# Nanobody substitutions at an interface with a ribonuclease P protein

The target was the protein component of ribonuclease P, a tRNA-processing enzyme, from the Parcubacteria group. The site combined an exposed hydrophobic helix face with neighbouring strands and basic loops.

Target sequence: MISKNRRIPRELFKPLLESRKYFNSAHFSLRIAKAETPRLTISVSKKVSKKAVVRNKIRRRVYSAVHNLMPELSDNLFLLIAKAGSENIKGQDLKDELVELLKKV

Starting nanobody: QVQLVESGGGLVQAGGSLRLSCAASGIIVSLVDTGWYRQAPGKERELVAGIVSALDEPYYADSVKGRFTISRDNAKNTVYLQMNSLKPEDTAVYYCAAPREGSSTWSYWGQGTQVTVSS

Folding the sequences together gives this model.
Amino acid sequence: MISKNRRIPRELFKPLLESRKYFNSAHFSLRIAKAETPRLTISVSKKVSKKAVVRNKIRRRVYSAVHNLMPELSDNLFLLIAKAGSENIKGQDLKDELVELLKKV
Amino acid sequence: QVQLVESGGGLVQAGGSLRLSCAASGIIVSLVDTGWYRQAPGKERELVAGIVSALDEPYYADSVKGRFTISRDNAKNTVYLQMNSLKPEDTAVYYCAAPREGSSTWSYWGQGTQVTVSS
Repeated sequence: MISKNRRIPRELFKPLLESRKYFNSAHFSLRIAKAETPRLTISVSKKVSKKAVVRNKIRRRVYSAVHNLMPELSDNLFLLIAKAGSENIKGQDLKDELVELLKKV
Repeated sequence: QVQLVESGGGLVQAGGSLRLSCAASGIIVSLVDTGWYRQAPGKERELVAGIVSALDEPYYADSVKGRFTISRDNAKNTVYLQMNSLKPEDTAVYYCAAPREGSSTWSYWGQGTQVTVSS
């Protein structure tokens, strides 16, 4: 398991709490905060699955799907929030959904 | 019918401690961001501490880091701010805030509780 326990820098917590940008797709929500370098983090709560192995699988799929998109991201924190049912999307369908969601920025 | 009710403020000498409480109804505090703001006379309201719900991680302003602790008791649907090593500069009205579910806009505010720190 690759842990994405990257801590969000403290300077991004305040803008994130006061952010007004919130976008949705079928399986994810996206919150944006201004940052000096692009950062992407995925949150998967126990409301999506009580099983840690499932939550970690979702995280790995998301990071894999967006890996090649990272150089194209603007100078923002991109906080993805998994919704119920996100354990069922993978592969190209997942990548296509995330590309469409990120384009709304 | 969302209500946020702050309590626990008062007068305390510098170096003392207070614990603020924010009892919530009409929302579930574990599902939304929560925050404590303060406003000193003649100053703008500022975010002192908050919880980014999606990350379940606290934020603290630099002026209070190491002295203040935000927490939640989900069974009581209550948010706390433990304030230690209080300074006169912490004197303010403290407000609990929360957004509508699914929104980042702080839609709901309590009426505030006064904290006064004497030197």

All structures and effects on binding were computed, not measured. Residues are numbered sequentially along each chain, not by an antibody scheme. Each design modified the current lead, initially the starting nanobody.

## CDR1 and CDR2 around the target helix

Glutamine in place of Leu55 in CDR2 gave a large predicted loss. The leucine had rested against target Ile8, Phe13 and Leu79, a hydrophobic patch probably ill suited to an amide. The variant could not be placed reliably.

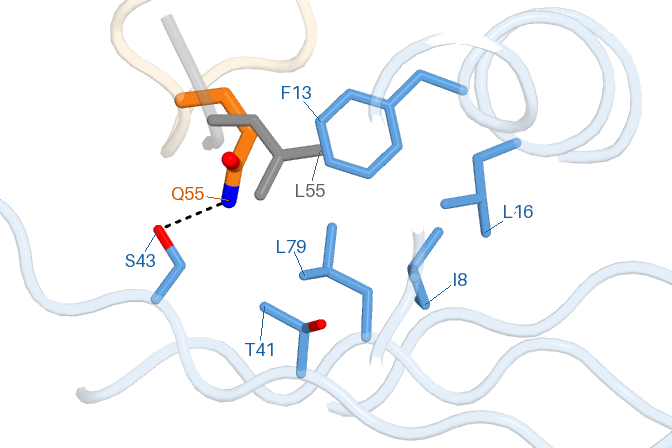
Glutamine (orange) in place of Leu55 (gray), with target residues including Ile8, Phe13 and Leu79 in blue. These views use one predicted model apiece and draw its polar contacts as dashes; the text follows the consensus of the predictions, so the two can differ.

Asparagine in place of Asp33 in CDR1 was predicted to be strongly deleterious. The aspartate had touched target Leu17 and formed a salt bridge with target Arg31. No dependable complex emerged, but the amide's similar size suggested that the charge mattered.

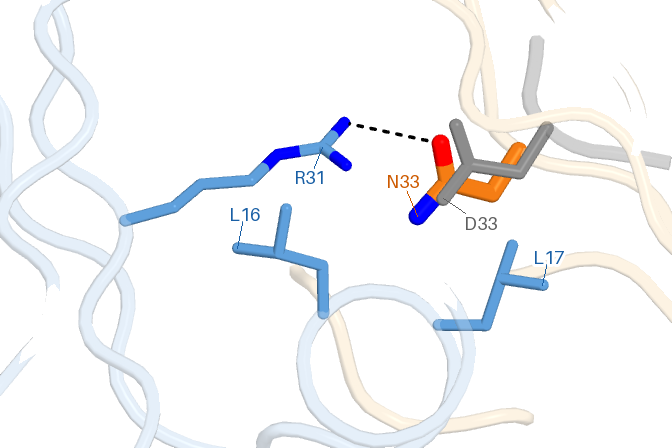
Asparagine in place of Asp33, near target Leu16, Leu17 and Arg31.

A design with glutamate in place of Asp33 and phenylalanine in place of Leu55 greatly underperformed in silico. Both the salt-bridging acid and the hydrophobic side chain grew, possibly beyond the available room. The binding mode was uncertain, and the two effects could not be separated here.

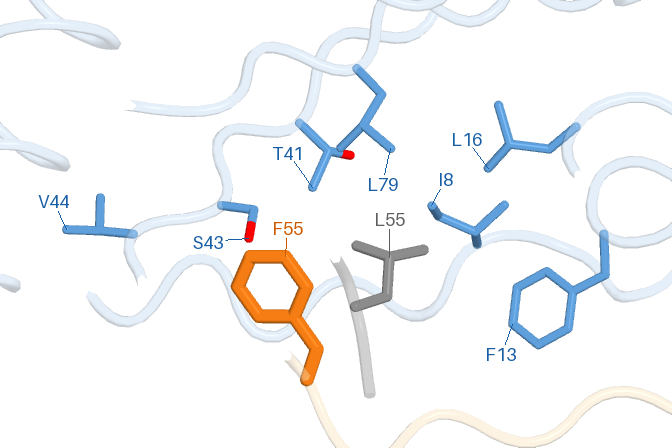
Phenylalanine in place of Leu55, overlaid on the earlier pose near target Ile8, Phe13 and Leu79.

With alanine in place of Asp33, the modelled interaction became much weaker. A methyl group cannot pair with target Arg31, which again pointed to the carboxylate, although the variant's own contacts were unresolved.

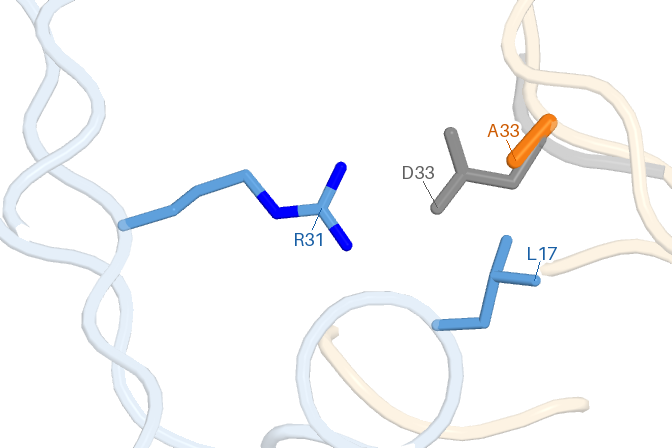
Alanine in place of Asp33, overlaid on the earlier pose beside target Leu17 and Arg31.

Lysine in place of Gly50 in CDR2 made a far poorer predicted binder. The glycine had only grazed target Leu17, where a long, charged side chain may have found neither room nor a partner. No convincing arrangement was obtained.

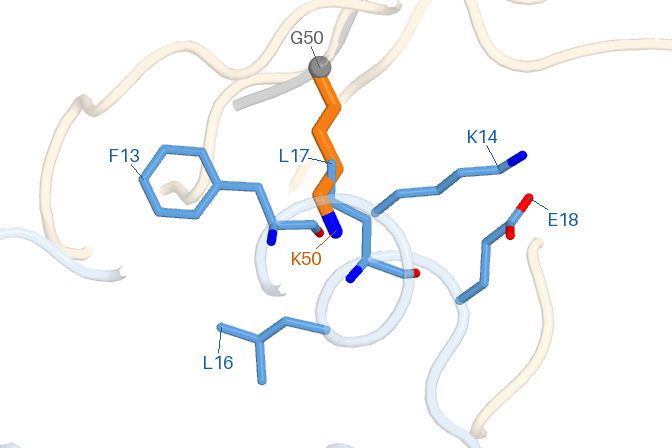
Lysine in place of Gly50, superimposed on the earlier pose near target Phe13, Leu17 and Glu18.

A design carrying asparagine in place of Leu31 and isoleucine in place of Val52 outperformed the starting nanobody in silico and became the current lead. In CDR1, Asn31 hydrogen-bonded to target Lys47, against which leucine had merely packed. In CDR2, Ile52 kept valine's contacts with target Leu16 and Leu17 and also reached Phe13. Either the polar pairing or the fuller packing could have contributed.

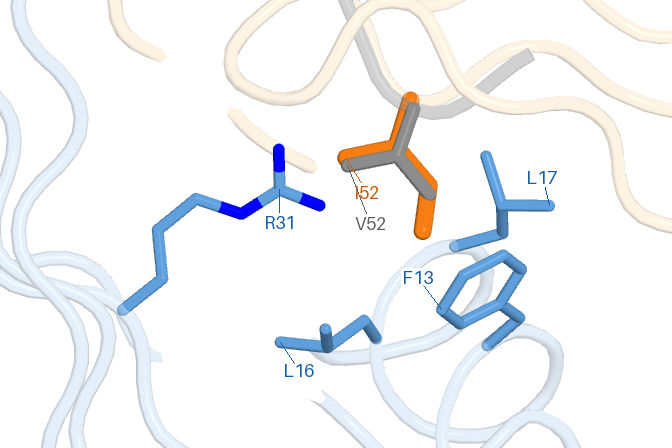
Isoleucine in place of Val52, with target Phe13, Leu16 and Leu17.

Tyrosine in place of Ile52, together with phenylalanine in place of Glu57, produced a large predicted loss. Both replaced residues had lain against target Phe13. The rings may have crowded the helix, but without a trustworthy structure or separate variants neither could be singled out.

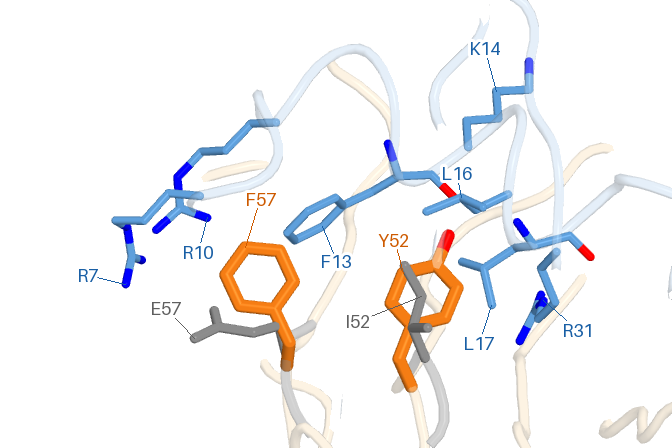
Tyrosine in place of Ile52 and phenylalanine in place of Glu57, overlaid on the earlier pose near target Phe13, Leu16 and Leu17.

## The helix flanks and neighbouring strands

Serine in place of Gly102 in CDR3 was predicted to be neutral and was not kept. Glycine had brushed target Tyr22, and the added hydroxyl found no lasting partner on the target.

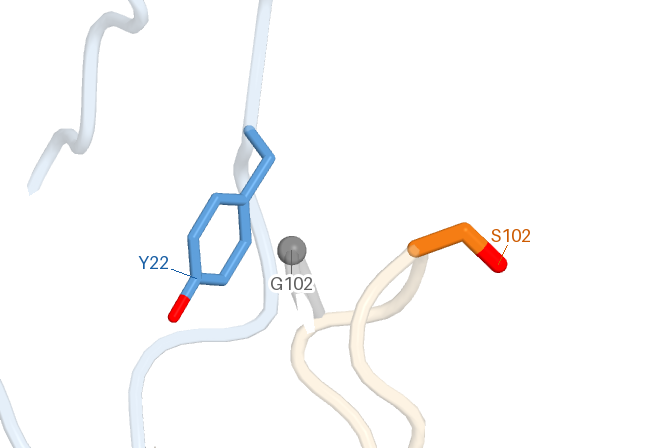
Serine in place of Gly102, near target Tyr22.

Threonine in place of Pro58 in CDR2 strengthened the modelled interaction and was carried forward. Proline had made only glancing contact with target Arg10 and Phe13, whereas threonine formed a backbone hydrogen bond to Arg10. Removing the ring may have let the backbone adjust.

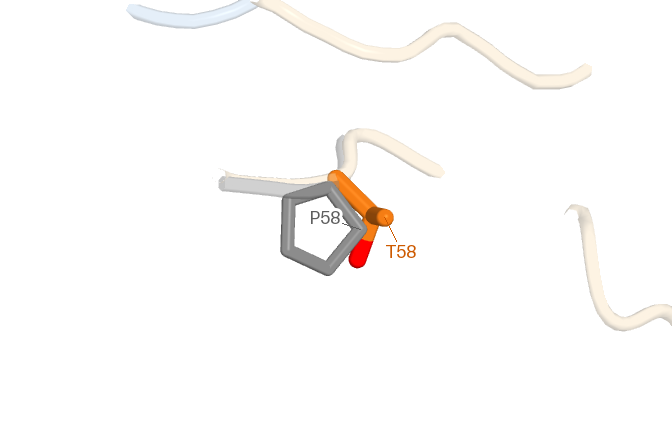
Threonine in place of Pro58, with no target residue close enough to be drawn.

Glutamate in place of Asp33, now alone, made a much poorer predicted binder. The contact with target Leu17 and the salt bridge to Arg31 both survived, but binder Thr58 lost its bond to target Arg10. Charge was apparently insufficient, and the longer acid may have shifted the nanobody.

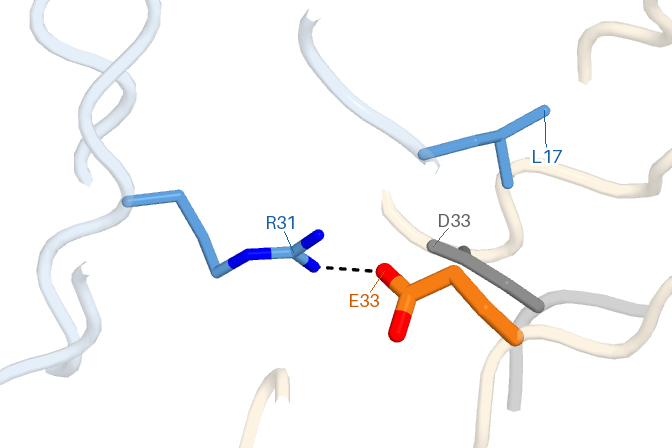
Glutamate in place of Asp33, with target Leu17 and Arg31.

Arginine in place of Ser103 in CDR3 left predicted binding about level and was not adopted. Like serine, it only skimmed target Tyr22. Binder Gly102 gained a backbone hydrogen bond to that tyrosine while binder Thr58 lost its bond to target Arg10, changes that perhaps offset each other.

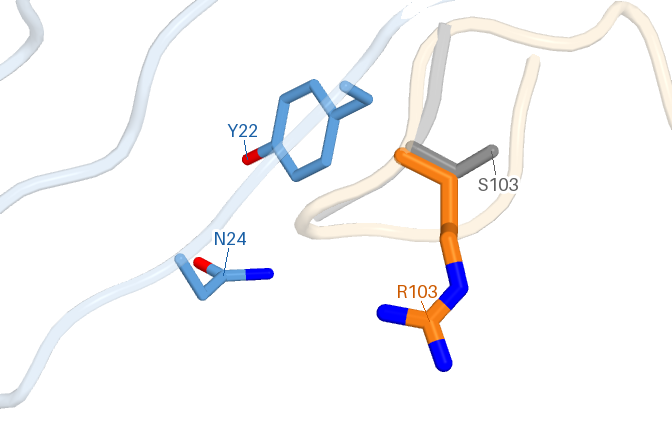
Arginine in place of Ser103, near target Tyr22 and Asn24.

Phenylalanine in place of Ala54 in CDR2 was predicted to be highly deleterious. It retained alanine's backbone hydrogen bond to target Ser43 and packing against Ile81, but the bond from binder Thr58 to target Arg10 disappeared. The ring may have displaced the loop, though the contacts did not fully explain so large an effect.

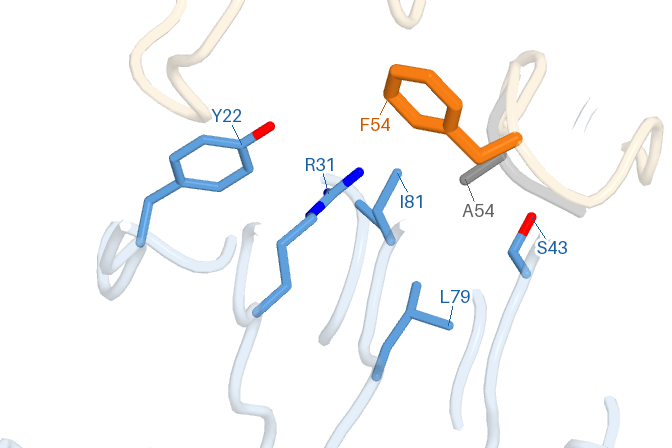
Phenylalanine in place of Ala54, among target Ser43, Leu79 and Ile81.

## The helix face and the adjoining target loop

Proline in place of Ser104 in CDR3 brought no clear predicted gain or loss, so the current lead stood. A hydrogen bond to the backbone of target Ser19 gave way to packing against target Arg20 and Tyr22, apparently an even exchange.

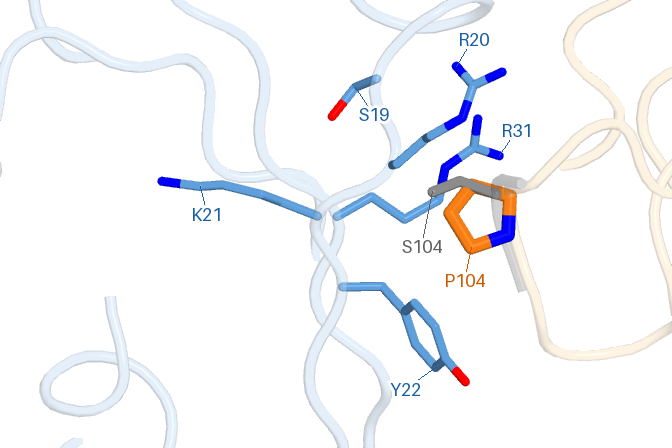
Proline in place of Ser104, beside target Ser19, Arg20 and Tyr22.

Glutamine in place of Glu57 in CDR2 was predicted to be neutral and was not retained. Both side chains leaned on target Phe13, suggesting that shape mattered more than charge there.

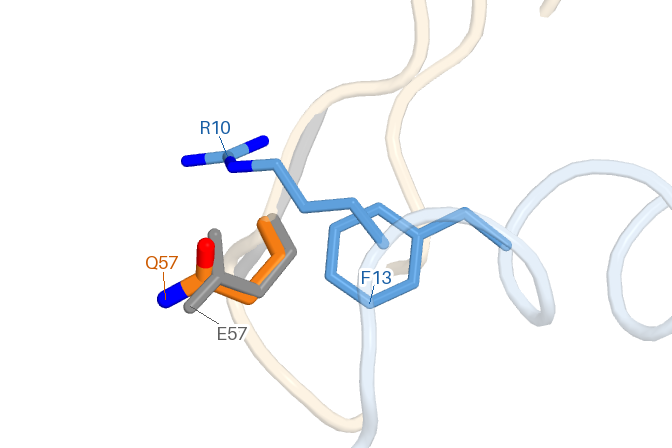
Glutamine in place of Glu57, with target Arg10 and Phe13.

The design with valine in place of Gly50 underperformed by a wide margin in silico. Its position on the target was ill defined. Since hydrophobic valine and charged lysine fared alike, lack of space beside target Leu17 was a plausible common cause.

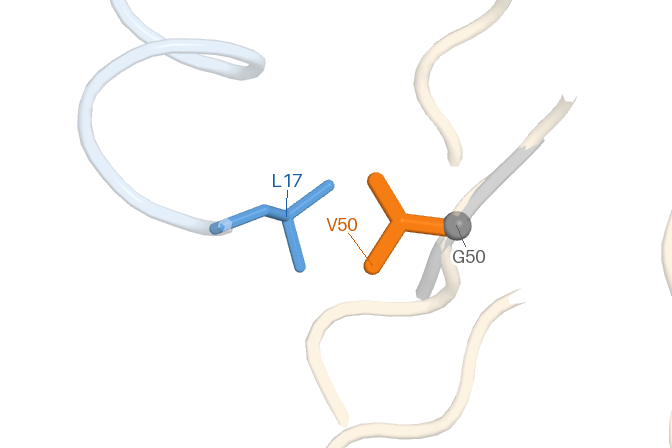
Valine in place of Gly50, overlaid on the earlier pose beside target Leu17.

Glycine in place of Thr105 in CDR3 yielded a predicted gain, and this design became the current lead. Threonine had made no persistent target contact, whereas glycine formed a backbone-to-backbone hydrogen bond with target Ser19. The backbone of binder Gly102 also bonded to target Tyr22. Glycine's conformational freedom probably let the loop settle against the target.

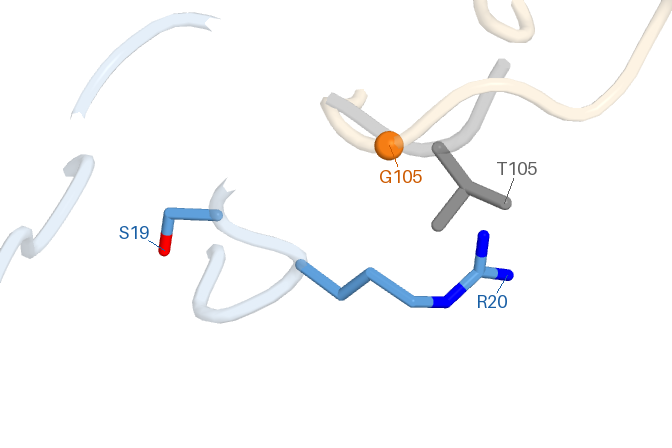
Glycine in place of Thr105, near target Ser19 and Arg20.

With arginine in place of both Tyr59 and Gly102, the modelled interaction grew far weaker. Tyr59 in CDR2 had covered target Phe13, Lys14 and Leu17, and Gly102 had bonded to target Tyr22. Lost aromatic packing or added positive charge near a basic surface could have been responsible, but the complex was too uncertain to tell.

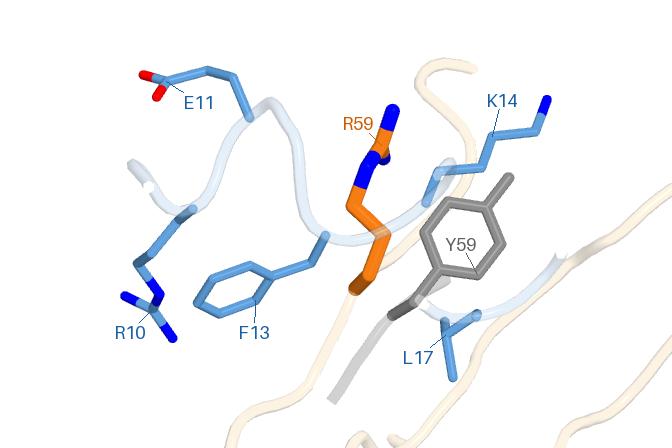
Arginine in place of Tyr59, near target Arg10, Phe13, Lys14 and Leu17.

## The interface as a whole

The best design combined Asn31, Ile52, Thr58 and Gly105. It was a far better predicted binder than the starting nanobody, and its interface was modelled with confidence.

Final sequence: QVQLVESGGGLVQAGGSLRLSCAASGIIVSNVDTGWYRQAPGKERELVAGIISALDETYYADSVKGRFTISRDNAKNTVYLQMNSLKPEDTAVYYCAAPREGSSGWSYWGQGTQVTVSS

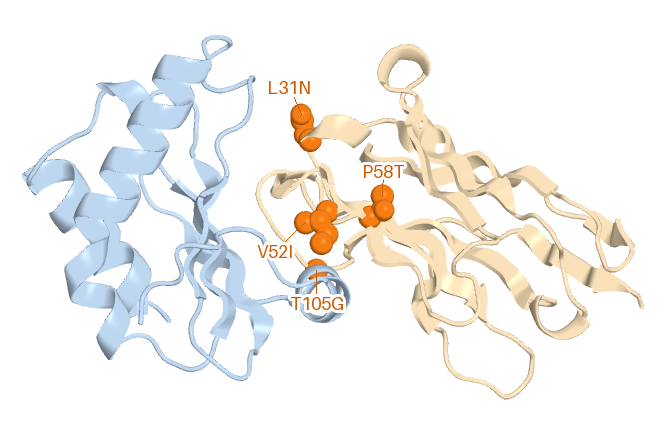
The final complex, with the target pale blue, the binder pale orange and side chains that differ from the start as orange spheres.

The predictions favored closely fitted hydrophobic coverage: binder Ile52 and Tyr59 over target Phe13 and Leu17, and binder Leu55 against target Ile8 and Leu79. Binder Leu47 and Trp106 also contacted target Leu17, and binder Tyr37 hydrogen-bonded to target Glu18, although these were never varied. Beside this core, target Arg31 was best matched by the short acid of binder Asp33. Binder Asn31 offered target Lys47 a polar partner, but was only tested with Ile52 or later substitutions.

Backbone freedom also appeared useful in the nanobody. Glycine was favored at position 105 and threonine over proline at 58, though the latter's bond to target Arg10 was not among the final model's main contacts. Positions 57 and 102–104 tolerated the single substitutions tried.

The predictions argued against replacing binder Asp33, adding a side chain at Gly50, placing a bulky ring at Ala54 or making Leu55 polar. Aromatics at binder positions 52 and 57 and arginines at 59 and 102 were also disfavored, but were tested only as pairs.